# Substitutions in an antibody Fv against pertussis toxin subunit 5

The target is subunit 5 of pertussis toxin, from Bordetella pertussis. The antibody Fv is modelled against a site made of β-strands and neighbouring loops. All structures and binding outcomes here come from computation, and none has been measured experimentally.

Target sequence: GLPTHLYKNFTVQELALKLKGKNQEFCLTAFMSGRSLVRACLSDAGHEHDTWFDTMLGFAISAYALKSRIALTVEDSPYPGTPGDLLELQICPLNGYCE

Starting design: VH: EVQLVESGGGLVQPGGSLRLSCAASGFTSKVLIMNWVRQAPGKGLEWVGEIIDIFGTITTHYAESVKGRFTISRDDSKNSLYLQMNSLKTEDTAVYYCARDDVIFRNEGQPKPKPPPWGQGTTVTVSS VL: DIVMTQTPLSLSVTPGQPASISCKSSQSLLLYEGHAALNWVLQKPGQSPQRLIYEVSNRFSGVPDRFSGSGSGTDFTLKISRVEAEDVGVYYCMQTLQGTTFGQGTKLEIK

The predicted pose of the binder on its target:
């Protein structure tokens, strides 16, 4: 598969939800001091029979609303300038950092 | 092409106030990181403060030497960044630069970035 | 504030010879996965400063490949493999992890 990367201690700056064909897709943009941005998206394609998309979206909304630090695992896109695929999202400890 | 032009420098007495401006052409990014950096005569570069706008979330930070005396603000209608300097001291004498910084998109394979621009500087002299 | 310490503060180099500038930070500049918020800036005589390198080792577009950066954590080095007359000026290391802090500067001159 494509390479995956773990990005720690970012904060969600923007969430966007849209239709992409028949599927819903949300994207988050996260920032960390030192001028770093990461964009990652999750589609509901392949999740027609589970709650994965809704659960991840809820997690992302919570992180955004709380202005919490997060850690996220992203699978790289094969196409330059395009967001990766969001695989995992962790809200970091209250008043702390993800280790 | 983004160009930065500082203005508003001059001679001021200790305890006085001065407002510097930084005009930016092509001020259209949803991500904006701007800095004020100063250089006293014959000395090195010293950061003064920053304003960071990431998709509408705006924060400012200041060097300890100026915190509480200097304020960074912006006026989007005029594509301008301001440095309000209050309670000026002789050690604030310097050439003041505004400088842009860029973000790095980590997971997107972006091309090698161009160096972010610096202005030409405006001179502030604080003297009795 | 994070303190940045440069050595040497002055360097005189014969054209064509290498140059090396060291920078130490008072605390780790590590971001994640080995990346660090350490940058290099050059101010040529009579000019505004210009950025050379971001995140330890990445050259901005238009910066000659004779400039290279290395280091990790708190210890960083800028190397110029073959100094040219146009390289004269003052070099600063610069951290961008918590606000911004510059080193004292290293004046590079040609013998």
């Amino acid at each position: 598969g494509l390479p995956t990367h773990l990005y720690k201690n970012f904060t969600v700056q923007e969430l966007a939800l849209k239709l992409k064909g028949k599927n819903q897709e949300f994207c988050l943009t996260a920032f960390m001091s030192g001028r770093s941005l990461v964009r990652a998206c999750l589609s509901d394609a392949g999740h027609e029979h589970d709650t994965w998309f809704d659960t991840m979206l809820g997690f992302a909304i919570s992180a955004y609303a709380l202005k919490s630090r997060i850690a996220l695992t992203v699978e790289d896109s094969p196409y330059p300038g395009t967001p990766g695929d969001l695989l995992e999202l962790q809200i970091c400890p209250l008043n702390g950092y993800c280790e | 092409e983004v160009q930065l032009v500082e203005s508003g420098g001059g001679l001021v007495q200790p305890g006085g106030s001065l407002r510097l401006s930084c005009a930016a052409s092509g001020f259209t990014s949803k991500v904006l990181i701007m800095n004020w950096v100063r250089q006293a005569p014959g000395k090195g570069l010293e950061w003064v403060g920053e304003i960071i706008d990431i998709f509408g979330t705006i924060t400012t930070h200041y060097a300890e030497s100026v915190k509480g005396r200097f304020t960074i603000s912006r006026d989007d209608s005029k594509n301008s960044l301001y440095l309000q300097m209050n309670s000026l001291k002789t050690e604030d004498t310097a050439v003041y630069y505004c400088a842009r910084d860029d973000v790095i998109f980590r997971n997107e394979g972006q091309p090698k970035p161009k160096p972010p621009p610096w202005g030409q500087g405006t001179t502030v002299t604080v003297s009795s | 504030d994070i303190v940045m310490t440069q050595t040497p503060l002055s360097l005189s180099v014969t054209p064509g010879q290498p140059a090396s500038i060291s920078c130490k930070s008072s605390q780790s500049l590590l971001l994640y996965e080995g990346h660090a918020a350490l940058n290099w800036v050059l101010q040529k005589p009579g000019q505004s400063p210009q950025r050379l390198i971001y995140e330890v080792s990445n050259r901005f577009s238009g910066v000659p490949d004779r400039f290279s950066g290395s280091g990790s954590g708190t210890d960083f080095t800028l190397k110029i493999s073959r100094v040219e007359a146009e390289d004269v000026g003052v070099y600063y290391c610069m951290q961008t992890l918590q606000g911004t802090t510059f080193g004292q500067g290293t004046k590079l001159e040609i013998k």

Heavy- and light-chain residues carry the prefixes H: and L:, and target residues have none. Numbering runs sequentially along each chain rather than by an antibody scheme.

At the start, CDR-H3 forms backbone hydrogen bonds along the target segment from R35 to R39. H:E50 and H:D101 make salt bridges to R35, and H:E108 makes one to R39. Each variant is built from and compared with the best design so far, called the reference.

1. V to L at position H:31 lengthens a CDR-H1 side chain that only grazes L37. The substitution is predicted to weaken binding slightly and is dropped. Leucine engages L37 no better, while H:I54 shifts from Q13 toward L37 and H:F55 loses T29. The extra bulk may disturb its neighbours without adding useful contact.

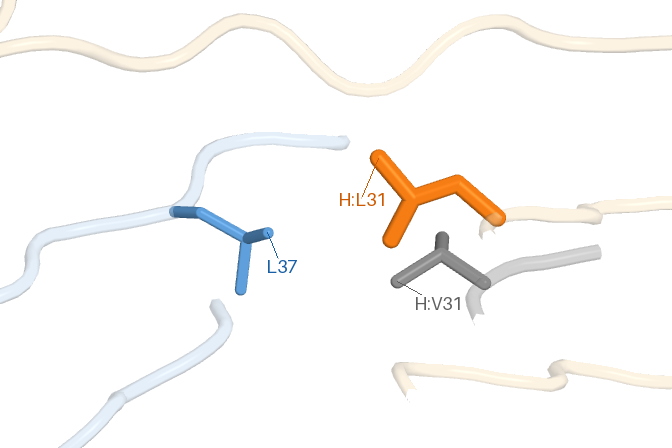
V to L at H:31, with the old side chain in gray, the new one in orange and target L37 in blue. Dashes in these pictures mark polar contacts in a single prediction; the text counts only contacts that most of the models share.

2. In CDR-H3, F to W at position H:105 replaces a ring lying against L37 and R39. This is predicted to strengthen binding greatly, and the variant becomes the reference. Tryptophan keeps both contacts and also reaches T29, so its broader ring probably covers this strand surface better than phenylalanine does.

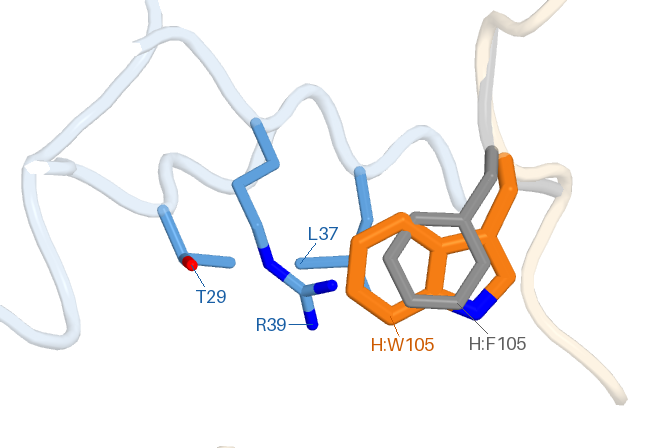
F to W at H:105, with target T29, L37 and R39.

3. This variant combines I to A at position H:54 with K to P at position H:112. The CDR-H2 isoleucine rests on Q13 and F31, and the CDR-H3 lysine has no lasting target contact. Predicted binding weakens, so neither is kept. Alanine only brushes Q13, and proline finds no steady partner. Lost nonpolar contact is a plausible cause, but a stiffer CDR-H3 could also contribute.

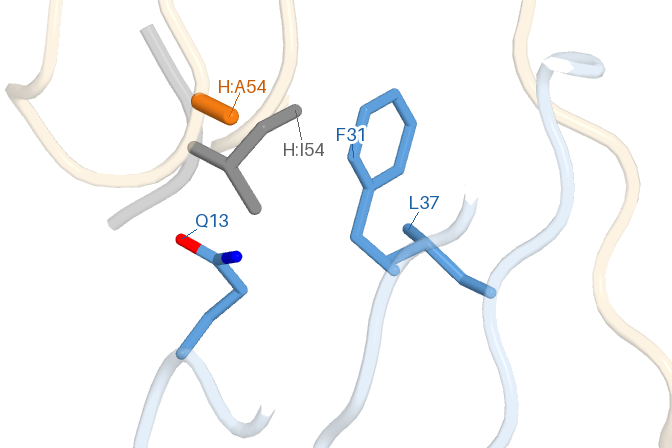
I to A at H:54, with target Q13, F31 and L37.

4. I to E at position H:33 comes with I to V at position H:104. The first isoleucine, in CDR-H1, touches F31 and R35; the second makes backbone hydrogen bonds to R35 and L37. The pair is predicted to weaken binding greatly and is discarded. Valine preserves the backbone bonds, while glutamate loses F31 and forms a salt bridge with R35. Burying another acid near H:E50 and H:D101 may cost more than the bridge returns, though neither substitution is tested alone.

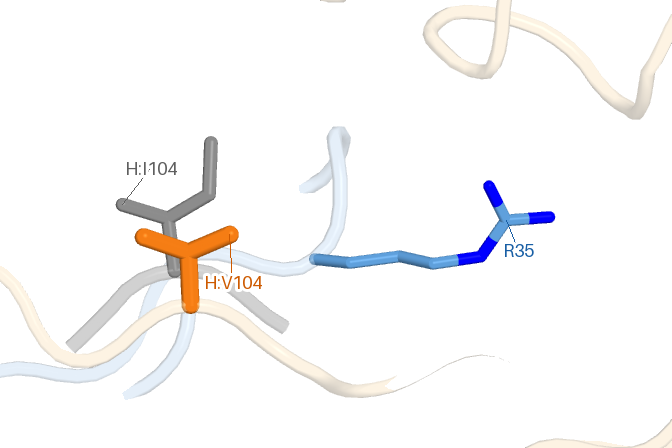
I to V at H:104, with target R35.

5. L to E at position L:31 puts an acid in place of a CDR-L1 leucine that contacts M32. Predicted binding is about the same, and the reference stands. Glutamate retains M32, lies against G34, and hydrogen-bonds to S36 and the G34 backbone. These bonds may merely repay the cost of taking water away from a charged group.

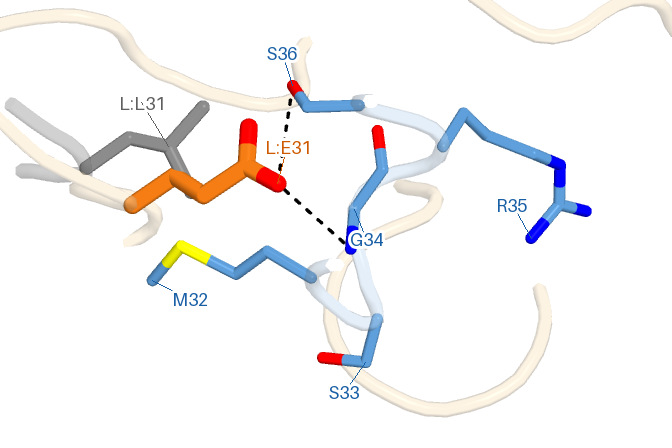
L to E at L:31, with target M32, S33, G34, R35 and S36.

6. I to Q at position H:33 exchanges the isoleucine against F31 and R35 for a neutral polar residue. The substitution is predicted to weaken binding and is not retained. Glutamine stays against R35 and hydrogen-bonds to it, but both this position and H:I52 lose F31. The same losses occur in variant 4, suggesting that nonpolar character is worth more here than another polar bond.

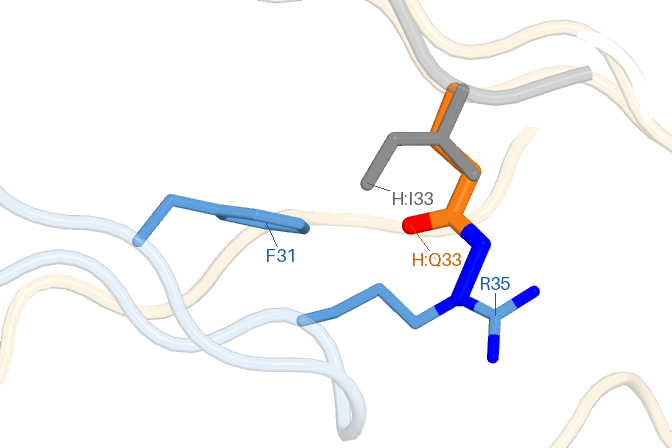
I to Q at H:33, with target F31 and R35.

7. W to Q at position H:105 is paired with Y to M at position L:32. The tryptophan covers T29, L37 and R39, and the CDR-L1 tyrosine meets Y7 and F10. Together they are predicted to weaken binding, leaving the reference in place. Methionine keeps the tyrosine's partners, whereas glutamine holds only L37. A polar amide may suit that leucine poorly, but the loss cannot be assigned to either substitution alone.

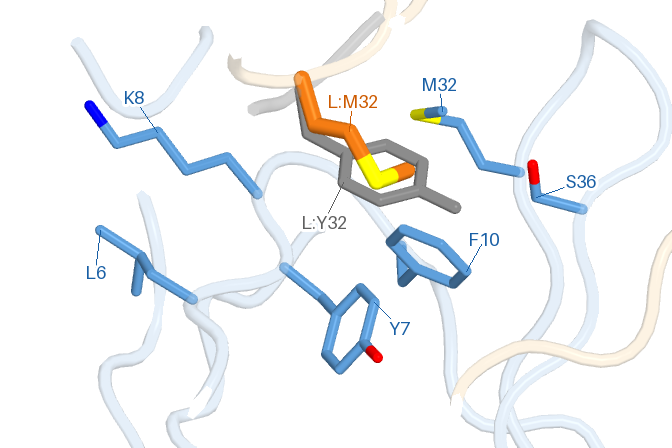
Y to M at L:32, with target residues including Y7, F10 and M32.

8. W to V at position H:105 swaps the ring spanning T29, L37 and R39 for a small branched side chain. Binding is predicted to strengthen slightly, making this the reference. Valine touches only L37, but H:N107 gains contacts with Y7 and D76 and a backbone hydrogen bond to S77. Valine is nonpolar and favours an extended backbone, so it may let the loop settle in a way that offsets the lost surface.

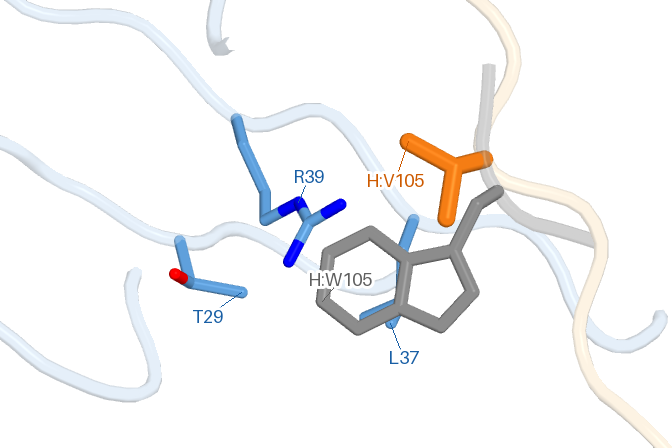
W to V at H:105, with target T29, L37 and R39.

9. N to G at position H:107 removes a CDR-H3 side chain. The asparagine touches Y7, V38, V74 and D76 and hydrogen-bonds to the backbones of R39 and S77. Predicted binding hardly changes, so the reference keeps asparagine. Glycine bonds through its backbone to Y7, S77 and G84, and H:G109 gains a backbone bond to Y79. These interactions seem to compensate for the missing side chain.

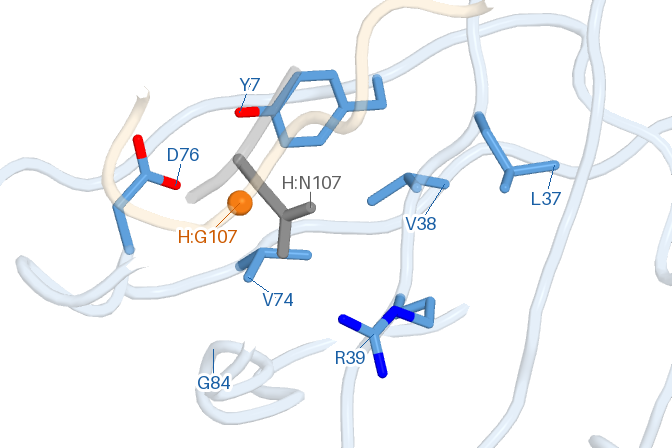
N to G at H:107, with target residues including Y7, V38, V74, D76 and G84.

10. V to W at position H:105 is combined with N to G at position H:107. The valine contacts only L37, while the asparagine sits among Y7, V38, V74 and D76. The combination is predicted to strengthen binding, and both substitutions enter the reference. Tryptophan again spans T29, L37 and R39, and the glycine backbone bonds to Y7 and S77. Since glycine alone is neutral and tryptophan slightly trails valine when asparagine is present, the positions appear coupled. Glycine may give the loop freedom to seat the large ring.

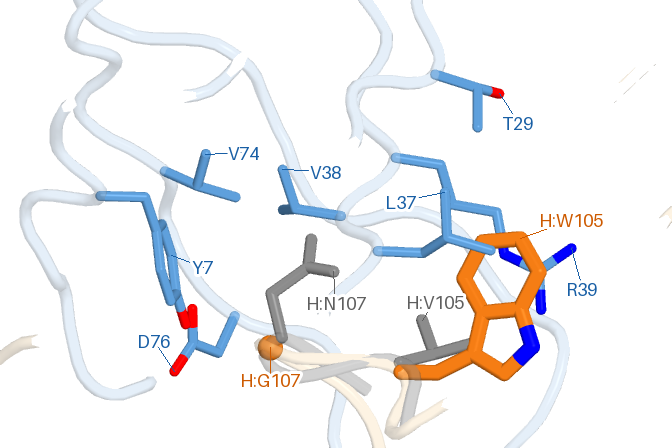
V to W at H:105 and N to G at H:107, with target residues including Y7, T29, L37 and R39.

11. In CDR-L3, L to Q at position L:97 alters a residue in marginal contact with G34. The variant is predicted to leave binding essentially unchanged and is not adopted. Glutamine only skims S33 and G34, so this side chain is probably too peripheral for its polarity to matter much.

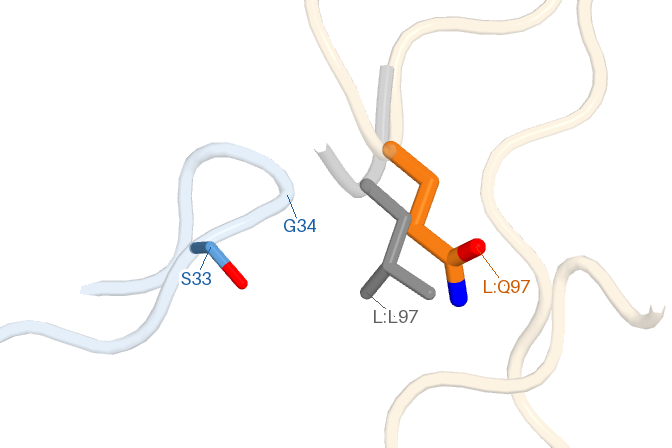
L to Q at L:97, with target S33 and G34.

12. E to V at position L:33 replaces a CDR-L1 acid that lightly touches target H5 and L6. A slight strengthening of binding is predicted, and valine is carried forward. It settles against F10 and M32, while neighbouring L:Y32 trades Y7 for Y97. The likely benefit is a small hydrophobic contact where the charged residue contributed little.

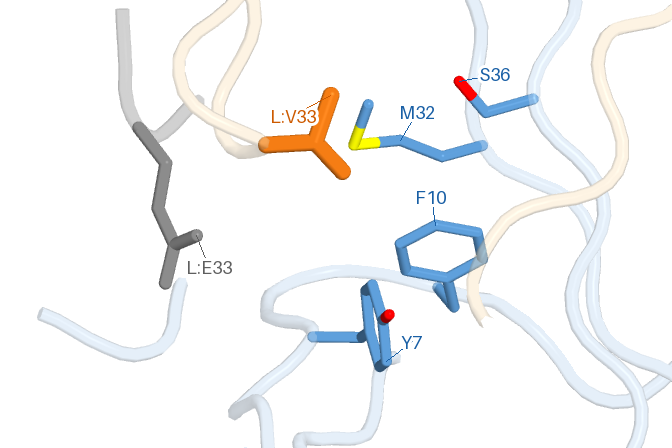
E to V at L:33, with the old binder laid onto the new pose beside target Y7, F10, M32 and S36.

13. K to R at position H:30 changes the CDR-H1 residue that forms a salt bridge with E14. This is predicted to weaken binding, so lysine stays. Arginine keeps the bridge, but H:F55 loses Q13 and L:Y32 loses M32 and Y97, while CDR-H3 gains contacts. These scattered shifts do not clearly explain the result.

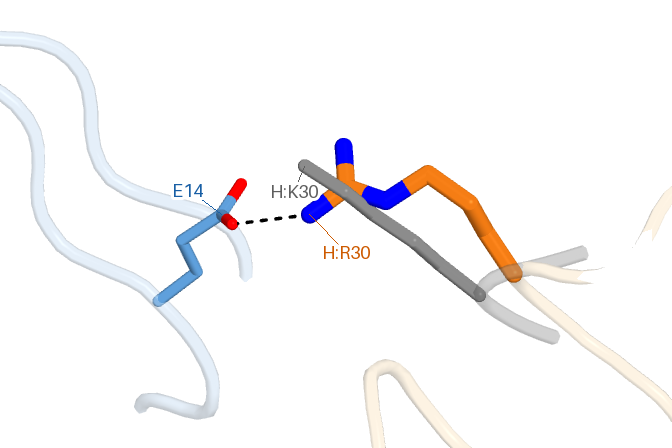
K to R at H:30, with target E14.

14. D to E at position H:101 adds a methylene to the CDR-H3 acid paired with R35. Weaker binding is predicted, and the reference retains aspartate. Glutamate loses the salt bridge and scarcely meets R35, and the bridge from H:K30 to E14 also disappears. The charge is the same, but the longer side chain probably holds it in a less useful place.

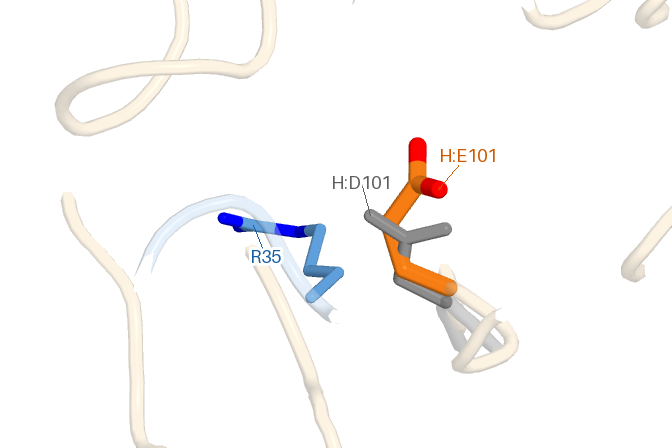
D to E at H:101, with target R35.

15. W to F at position H:105 shrinks the ring that now touches T29, L37, V38 and R39. The substitution is predicted to weaken binding and is set aside. Phenylalanine holds L37 and R39 but misses T29 and V38. As in variant 2, wider coverage appears to make tryptophan the better of these aromatics.

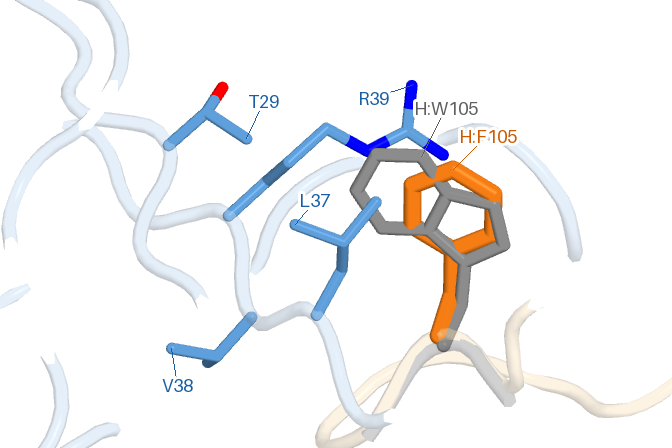
W to F at H:105, with target T29, L37, V38 and R39.

16. W to D at position H:105 puts a short acid in place of the same ring over T29, L37, V38 and R39. Binding is predicted to weaken greatly, and tryptophan remains. The modelled complex is too uncertain for its contacts to be read. Although R39 might seem a natural partner, a charge probably fits poorly against the nonpolar surface around L37.

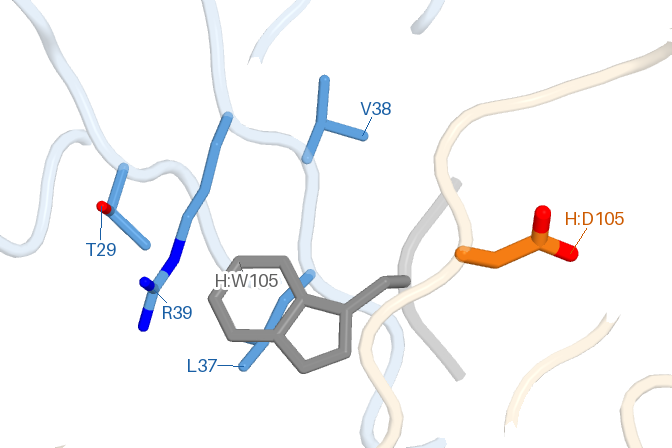
W to D at H:105, with target T29, L37, V38 and R39.

17. G to P at position H:107 replaces the glycine whose backbone bonds to Y7 and S77. A large weakening of binding is predicted, and the variant is rejected. Proline touches D76, P83 and G84, but both hydrogen bonds vanish and H:W105 loses R39. Proline has no backbone NH and restricts rotation, which likely forces the loop into a less suitable shape.

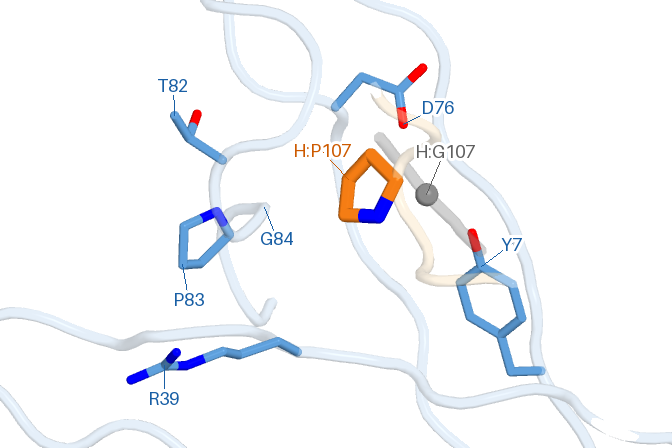
G to P at H:107, with target residues including Y7, R39, D76, P83 and G84.

The best design overall is variant 12, which carries F to W at position H:105, N to G at position H:107 and E to V at position L:33. It is predicted to bind far more strongly than the starting design, and its interface is modelled with confidence.

Final design: VH: EVQLVESGGGLVQPGGSLRLSCAASGFTSKVLIMNWVRQAPGKGLEWVGEIIDIFGTITTHYAESVKGRFTISRDDSKNSLYLQMNSLKTEDTAVYYCARDDVIWRGEGQPKPKPPPWGQGTTVTVSS VL: DIVMTQTPLSLSVTPGQPASISCKSSQSLLLYVGHAALNWVLQKPGQSPQRLIYEVSNRFSGVPDRFSGSGSGTDFTLKISRVEAEDVGVYYCMQTLQGTTFGQGTKLEIK

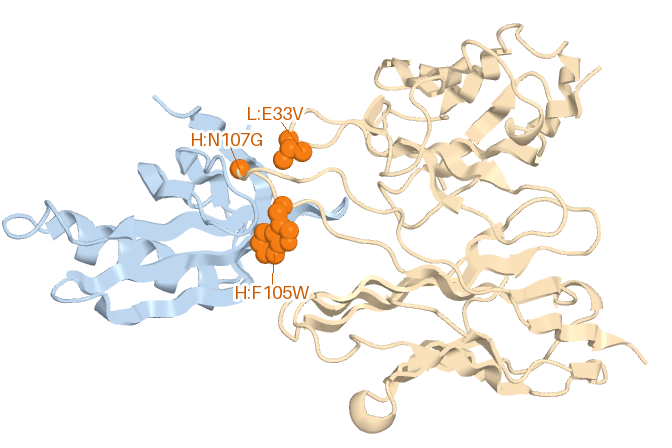
The final complex, with the target in pale blue, the binder in pale orange and side chains that differ from the start as orange spheres.

The predictions favour a binder whose CDR-H3 pairs with the target backbone at R35 and L37 through H:I104 and H:R106. Between them, H:105 does best with a nonpolar side chain against L37. Valine serves, but the preferred arrangement is tryptophan together with glycine at H:107. Around this core, the favoured design keeps isoleucine at H:33 and H:54, and gains slightly from valine at L:33 against F10 and M32.

Salt bridges complete the modelled interface: H:E50 and H:D101 with R35, H:E108 with R39, and H:K30 with E14. Side-chain shape appears to matter as well as charge, since aspartate is preferred to glutamate at H:101 and lysine to arginine at H:30. The predictions argue against a polar residue at H:33, even one that bonds to R35, and strongly against aspartate at H:105 or proline at H:107.